Biochemist: Which surface of the target, dynein light chain Tctex-type 1 from Eucestoda, does this nanobody cover?

The target sequence is: MDEGEGQEQAAAFSSIEAAAVLKDTVALCLGKHEFCPCKIEQWTSGIIDQCLIQLAKLNRPFKYIVTCVIMQKNGTSLHTASSCYWDTNTDGSCTVKWENKTMYCIVTCFGLSI

The starting nanobody is: QVQLQESGGGLVQPGGSLRLSCAASGLTLKDYVMGWFRQAPGKEREFVAMIDGSIGDTDYADSVKGRFTISRDNGKNTVYLQMDSLKPEDTAVYYCAAQDWARKDNFRKGEGFSWGQGTQVTVSS

Structural biologist: Mostly helical surface, around target residues T25 to C29 and Q42 to K57, plus the intervening loop at H33. Numbering is sequential along each chain, with no antibody scheme. Every structure and binding outcome here comes from computation, not experiment. Each variant is compared with the template, the best design so far.

Biochemist: Is it true that S54P, in CDR2, would leave binding unaffected?

Structural biologist: No, predicted binding drops sharply. The serine rests against target Q50, whereas the proline variant has no reliable pose. Proline removes the hydroxyl and constrains the backbone, and either could matter.

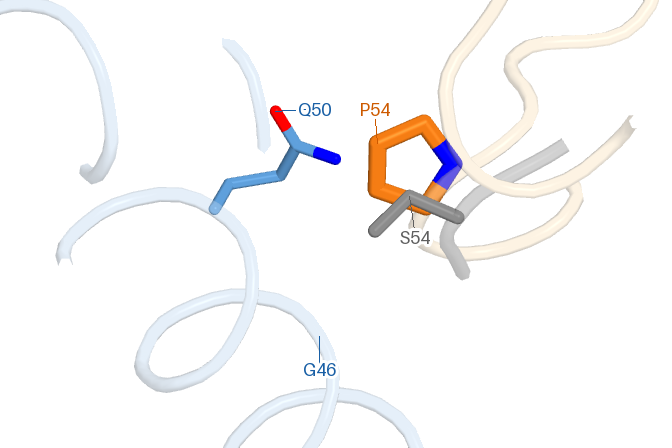
S54P beside target G46 and Q50, with the old side chain gray, the new one orange and target residues blue. These views use one predicted model apiece and draw its polar contacts as dashes; only those that persist from model to model count as bonds in the text.

Biochemist: Any binding benefit from D105Y, in CDR3?

Structural biologist: None, it's a predicted liability. The aspartate only grazes target L28 and K32, yet with tyrosine the model cannot place the binder confidently. Perhaps the ring is too bulky for this edge.

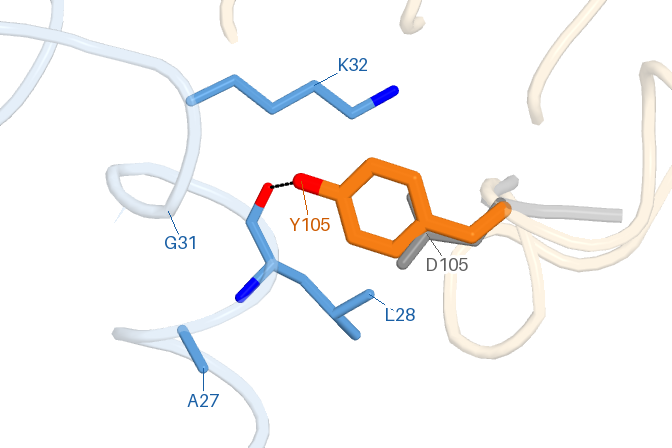
D105Y with target A27, L28, G31 and K32.

Biochemist: Does D57I/D105E reduce the binder's affinity?

Structural biologist: Yes, predicted affinity falls steeply, and no dependable pose emerges. In CDR2, D57 hydrogen-bonds to target H33, which an isoleucine side chain cannot do. That is a plausible cause, but D105E may contribute.

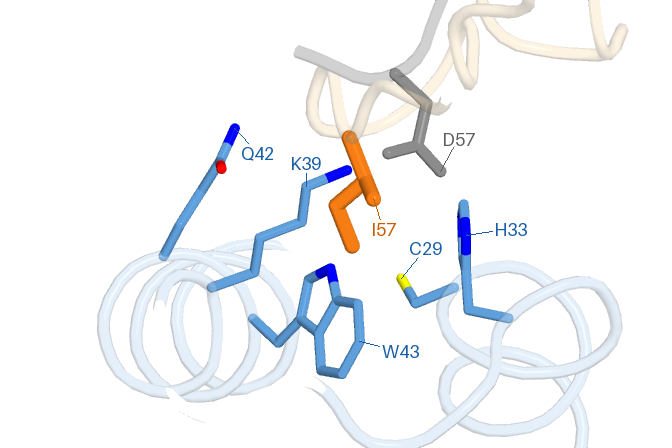
D57I with target C29, H33, K39, Q42 and W43.

Biochemist: Could D31E, in CDR1, give a tighter hold?

Structural biologist: Yes, the modelled hold is tighter. Aspartate only brushes target Q50 and I53, while glutamate packs against I53, probably because its extra methylene adds reach. This variant becomes the template.

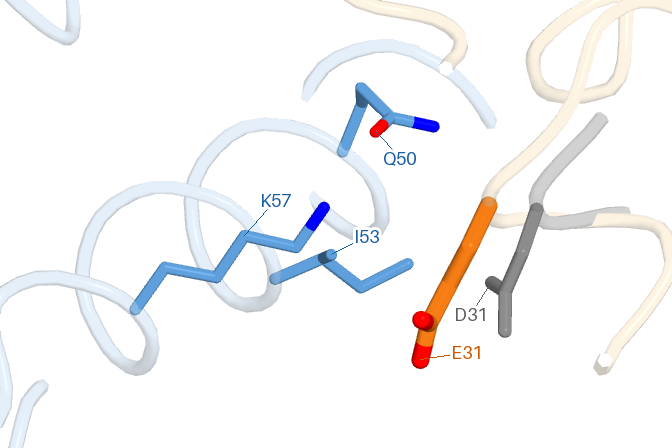
D31E with target Q50, I53 and K57.

Biochemist: Does D57P make the binder less effective?

Structural biologist: Yes, far less effective in the prediction, with no trustworthy pose. This time the loss belongs to position 57 alone. Proline cannot keep the hydrogen bond to target H33, and may also distort the loop.

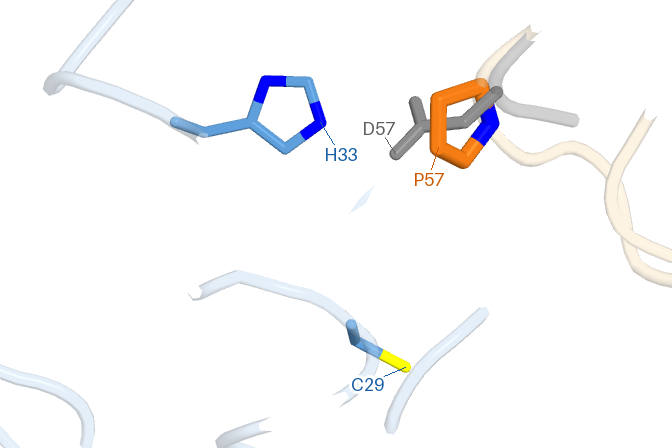
D57P, laid onto the template's pose, with target C29 and H33.

Biochemist: Is it true that S54T would leave binding unaffected?

Structural biologist: Yes, predicted binding is essentially unaffected. Where serine packs on target Q50, threonine hydrogen-bonds to it and leans on G46. Meanwhile, binder I55 loses its packing on target W43, so the changes may cancel. Serine stays.

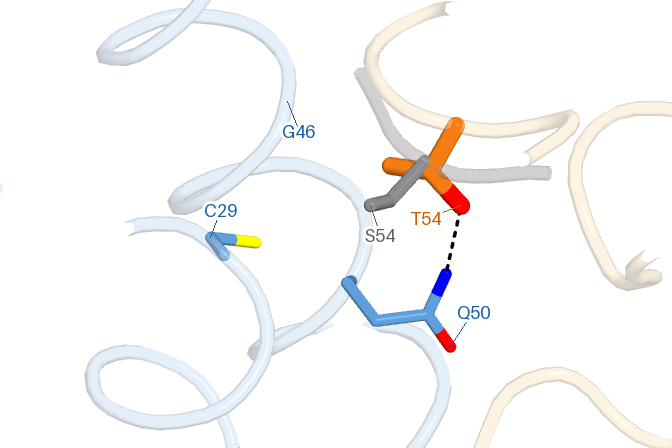
S54T with target C29, G46 and Q50.

Biochemist: Any benefit from I55M/D105N?

Structural biologist: Yes, a predicted benefit. In CDR2, methionine keeps isoleucine's packing on target C29, W43 and G46 and its backbone hydrogen bond to Q42, and also reaches I47. Binder S54 gains a hydrogen bond to target Q50, while N105 remains peripheral. A longer, flexible side chain plausibly suits this hydrophobic patch, though neither substitution is isolated. Both enter the template.

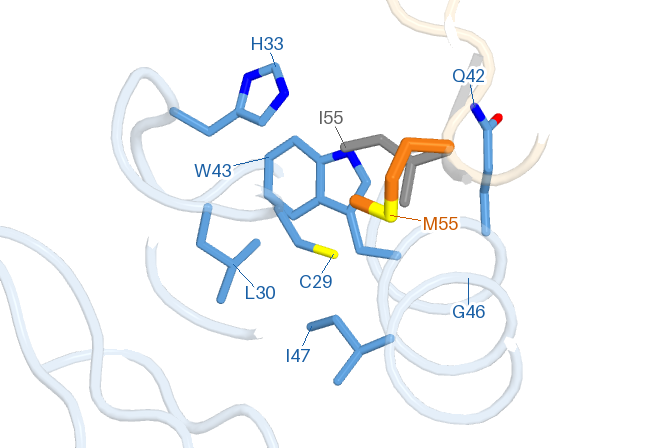
I55M with target C29, L30, H33, Q42, W43, G46 and I47.

Biochemist: Does S54Q/D57G reduce affinity?

Structural biologist: Yes, computed affinity drops a long way, and the pose becomes uncertain. The pair replaces the binder's hydrogen-bonding partners for target Q50 and H33. Glycine has no side chain to offer H33, and glutamine may be too long, but their effects cannot be separated.

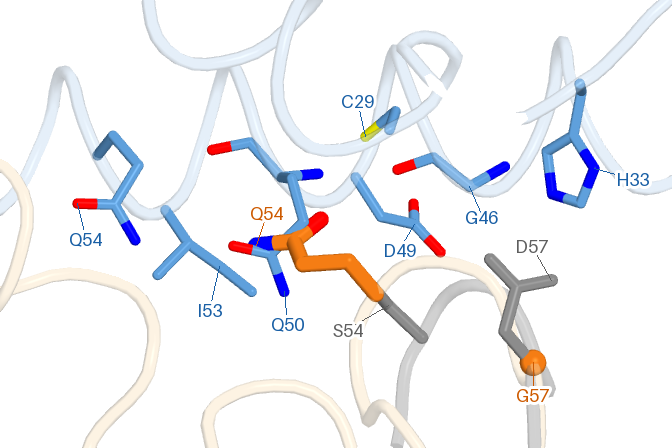
S54Q/D57G, laid onto the template's pose, with target C29, H33, G46, D49, Q50, I53 and Q54.

Biochemist: Could L29F, in CDR1, tighten the hold?

Structural biologist: Yes, a tighter hold is predicted, though the contacts don't explain it. Neither side chain touches the target consistently, and binder M55 even loses its backbone hydrogen bond to target Q42. Phenylalanine might support the loop from within. It joins the template.

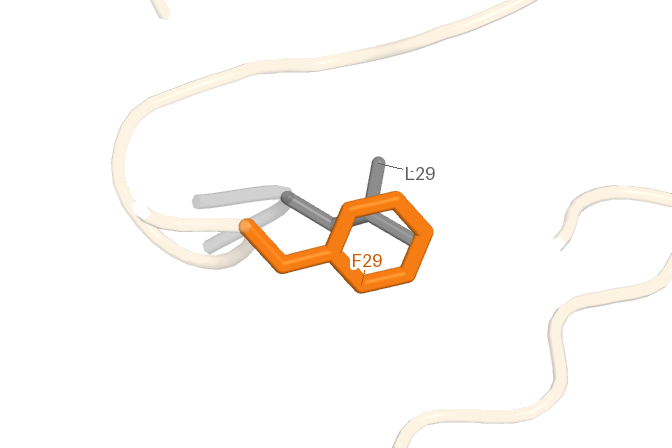
L29F, with no target residue close enough to be drawn.

Biochemist: On this template, does S54T make the binder less effective?

Structural biologist: No, it is modelled as about equally effective. Threonine keeps serine's contacts with target Q50 and adds packing on G46, but binder M55 slips off target I47. It looks like an even trade, and serine stays.

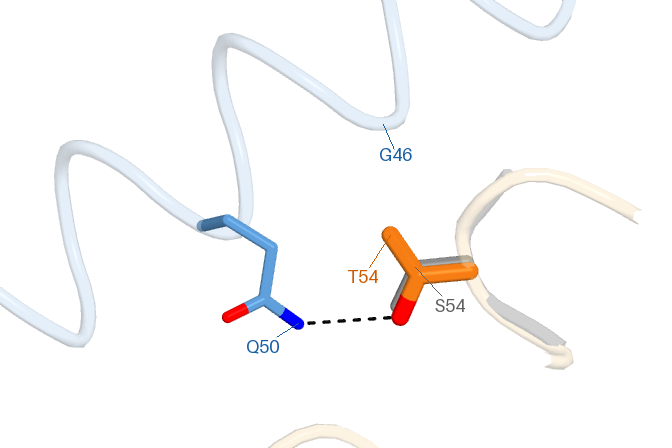
S54T with target G46 and Q50.

Biochemist: Is it true that K104S, in CDR3, would leave binding unaffected?

Structural biologist: No, predicted binding drops substantially. Lysine lies against target L28 and hydrogen-bonds to its backbone, while serine, presumably too short, makes no lasting contact. Binder D57 gains a salt bridge with target K32, and M55 recovers its backbone bond to Q42, without making up the loss.

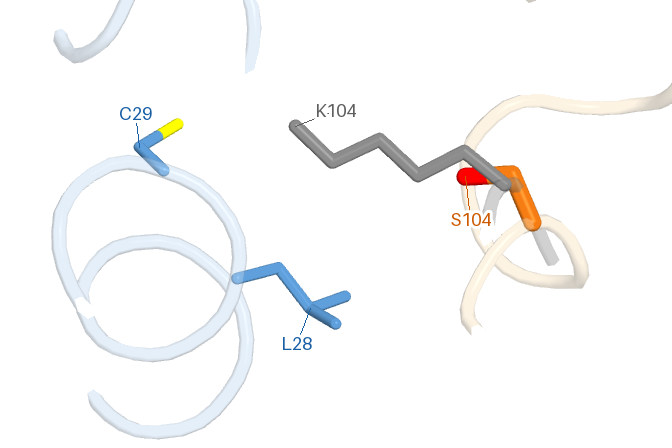
K104S with target L28 and C29.

Biochemist: Any binding benefit from K104I?

Structural biologist: None, it's a major predicted liability. Isoleucine only skims target L28, although binder M55 again bonds to Q42. Hydrophobicity alone seems insufficient: lysine offers both a long stem for packing and an amine for hydrogen bonding.

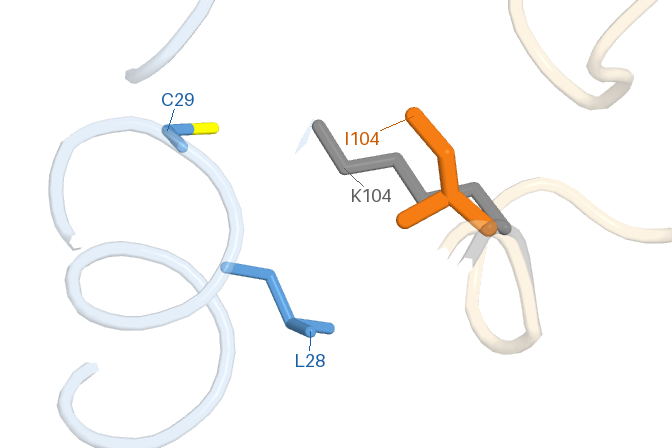
K104I with target L28 and C29.

Biochemist: Does S54T/F113N reduce affinity?

Structural biologist: No, predicted affinity stays about as it is. Threonine again gains target G46 while binder M55 loses I47. Position 113, in CDR3, makes no persistent target contact with either side chain, which may explain its tolerance. The template is unchanged.

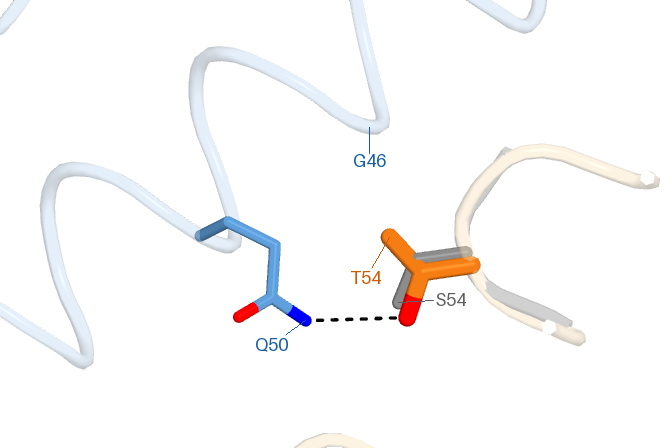
S54T with target G46 and Q50.

Biochemist: Could W101Q, in CDR3, give a tighter hold?

Structural biologist: No, the predicted hold is much looser, with no credible pose. Tryptophan spreads across target T25, L28, C29 and Q50. Glutamine, smaller and polar, probably cannot replace that broad aromatic face.

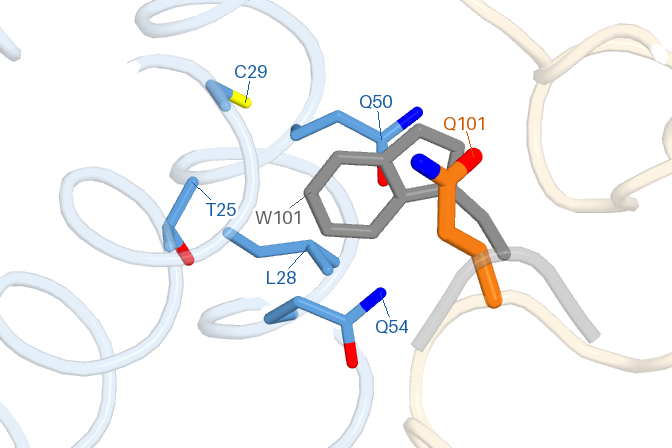
W101Q with target T25, L28, C29, Q50 and Q54.

Biochemist: Does K30F, in CDR1, make the binder less effective?

Structural biologist: No, it is predicted to be about equally effective. Phenylalanine gives up lysine's packing and salt bridge with target D49, but the backbone hydrogen bond to Q50 survives. That suggests the salt bridge contributes little overall. The template keeps lysine.

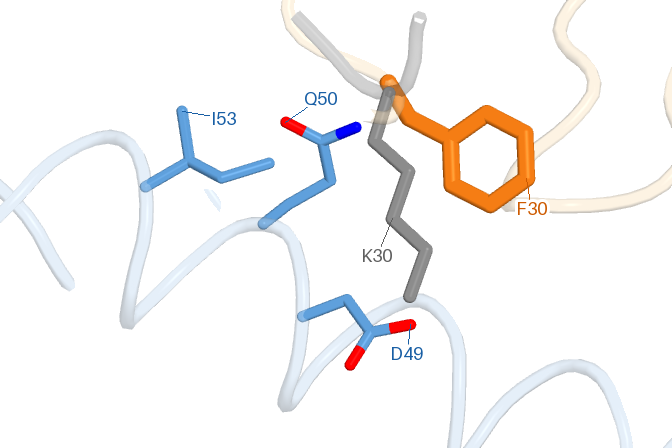
K30F with target D49, Q50 and I53.

Biochemist: Is it true that G56N, in CDR2, would leave binding unaffected?

Structural biologist: Yes, essentially unaffected in the model. Glycine hardly meets target Q42, whereas asparagine packs against it. There seems to be room, but little to gain from this polar neighbour, so glycine stays.

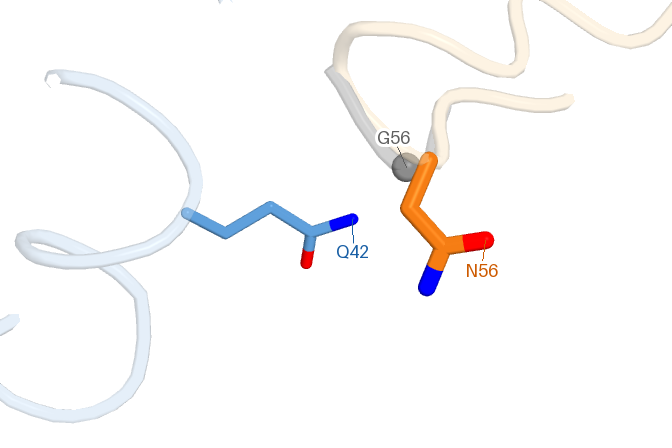
G56N with target Q42.

Biochemist: Any benefit from G53D/S54K, both in CDR2?

Structural biologist: None, the pair is a predicted liability. Position 53 still only grazes target Q42. Lysine hydrogen-bonds to target Q42 and S45, packs on S45, G46 and D49, and forms a salt bridge with D49. Binder G56 also gains a backbone hydrogen bond to target K39. However, serine's contacts with Q50 disappear, and binder M55 leaves I47. Those losses may outweigh the gains, or replacing glycine may strain the loop.

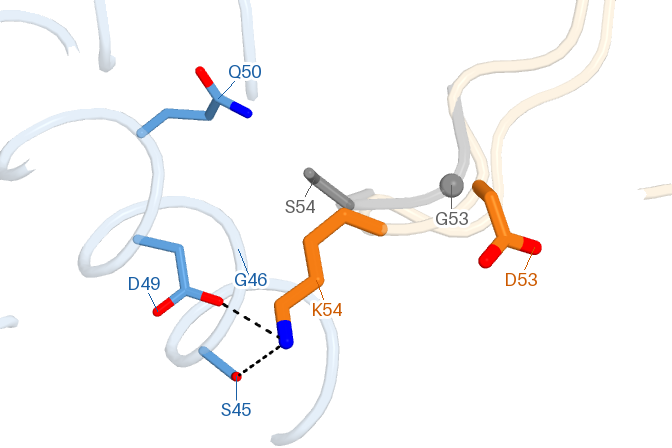
G53D/S54K with target S45, G46, D49 and Q50.

Biochemist: Which design comes out best overall?

Structural biologist: The one carrying L29F/D31E/I55M/D105N. It has a confidently modelled interface and is predicted to bind far better than the starting nanobody.

Its sequence is: QVQLQESGGGLVQPGGSLRLSCAASGLTFKEYVMGWFRQAPGKEREFVAMIDGSMGDTDYADSVKGRFTISRDNGKNTVYLQMDSLKPEDTAVYYCAAQDWARKNNFRKGEGFSWGQGTQVTVSS

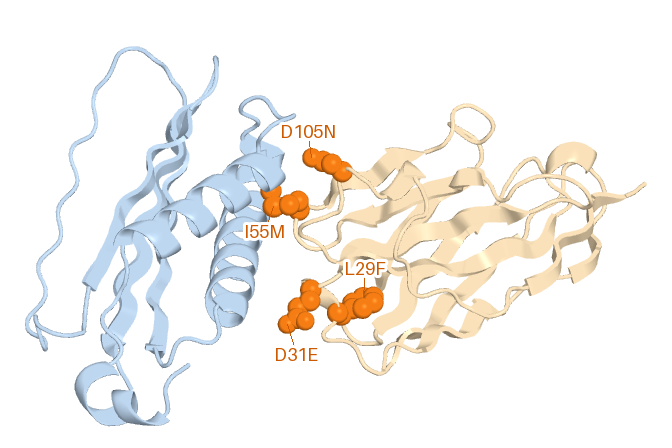
The final complex, with the target pale blue, the binder pale orange and side chains that differ from the start as orange spheres.

Biochemist: So what does this target want from a binder?

Structural biologist: In CDR3, the predictions favor the broad aromatic W101 over target T25, L28, C29 and Q50, and the long K104 reaching the backbone of L28. Binder D100 pairs with target K57, though no variant probes it.

In CDR2, they favor a small hydroxyl side chain at 54 facing target Q50, hydrophobic bulk at 55 against C29, W43, G46 and I47, and aspartate at 57 for H33. Methionine at 55 is supported only together with asparagine at 105. In CDR1, they favor glutamate at 31 against target I53, and phenylalanine at 29, apparently acting indirectly.

Binder positions 30, 56 and 113 tolerate the substitutions tried. The predictions argue against proline at 54 or 57, giving up D57, W101 or K104, tyrosine at 105, and the G53D/S54K pair, whose new contacts come at the expense of existing ones.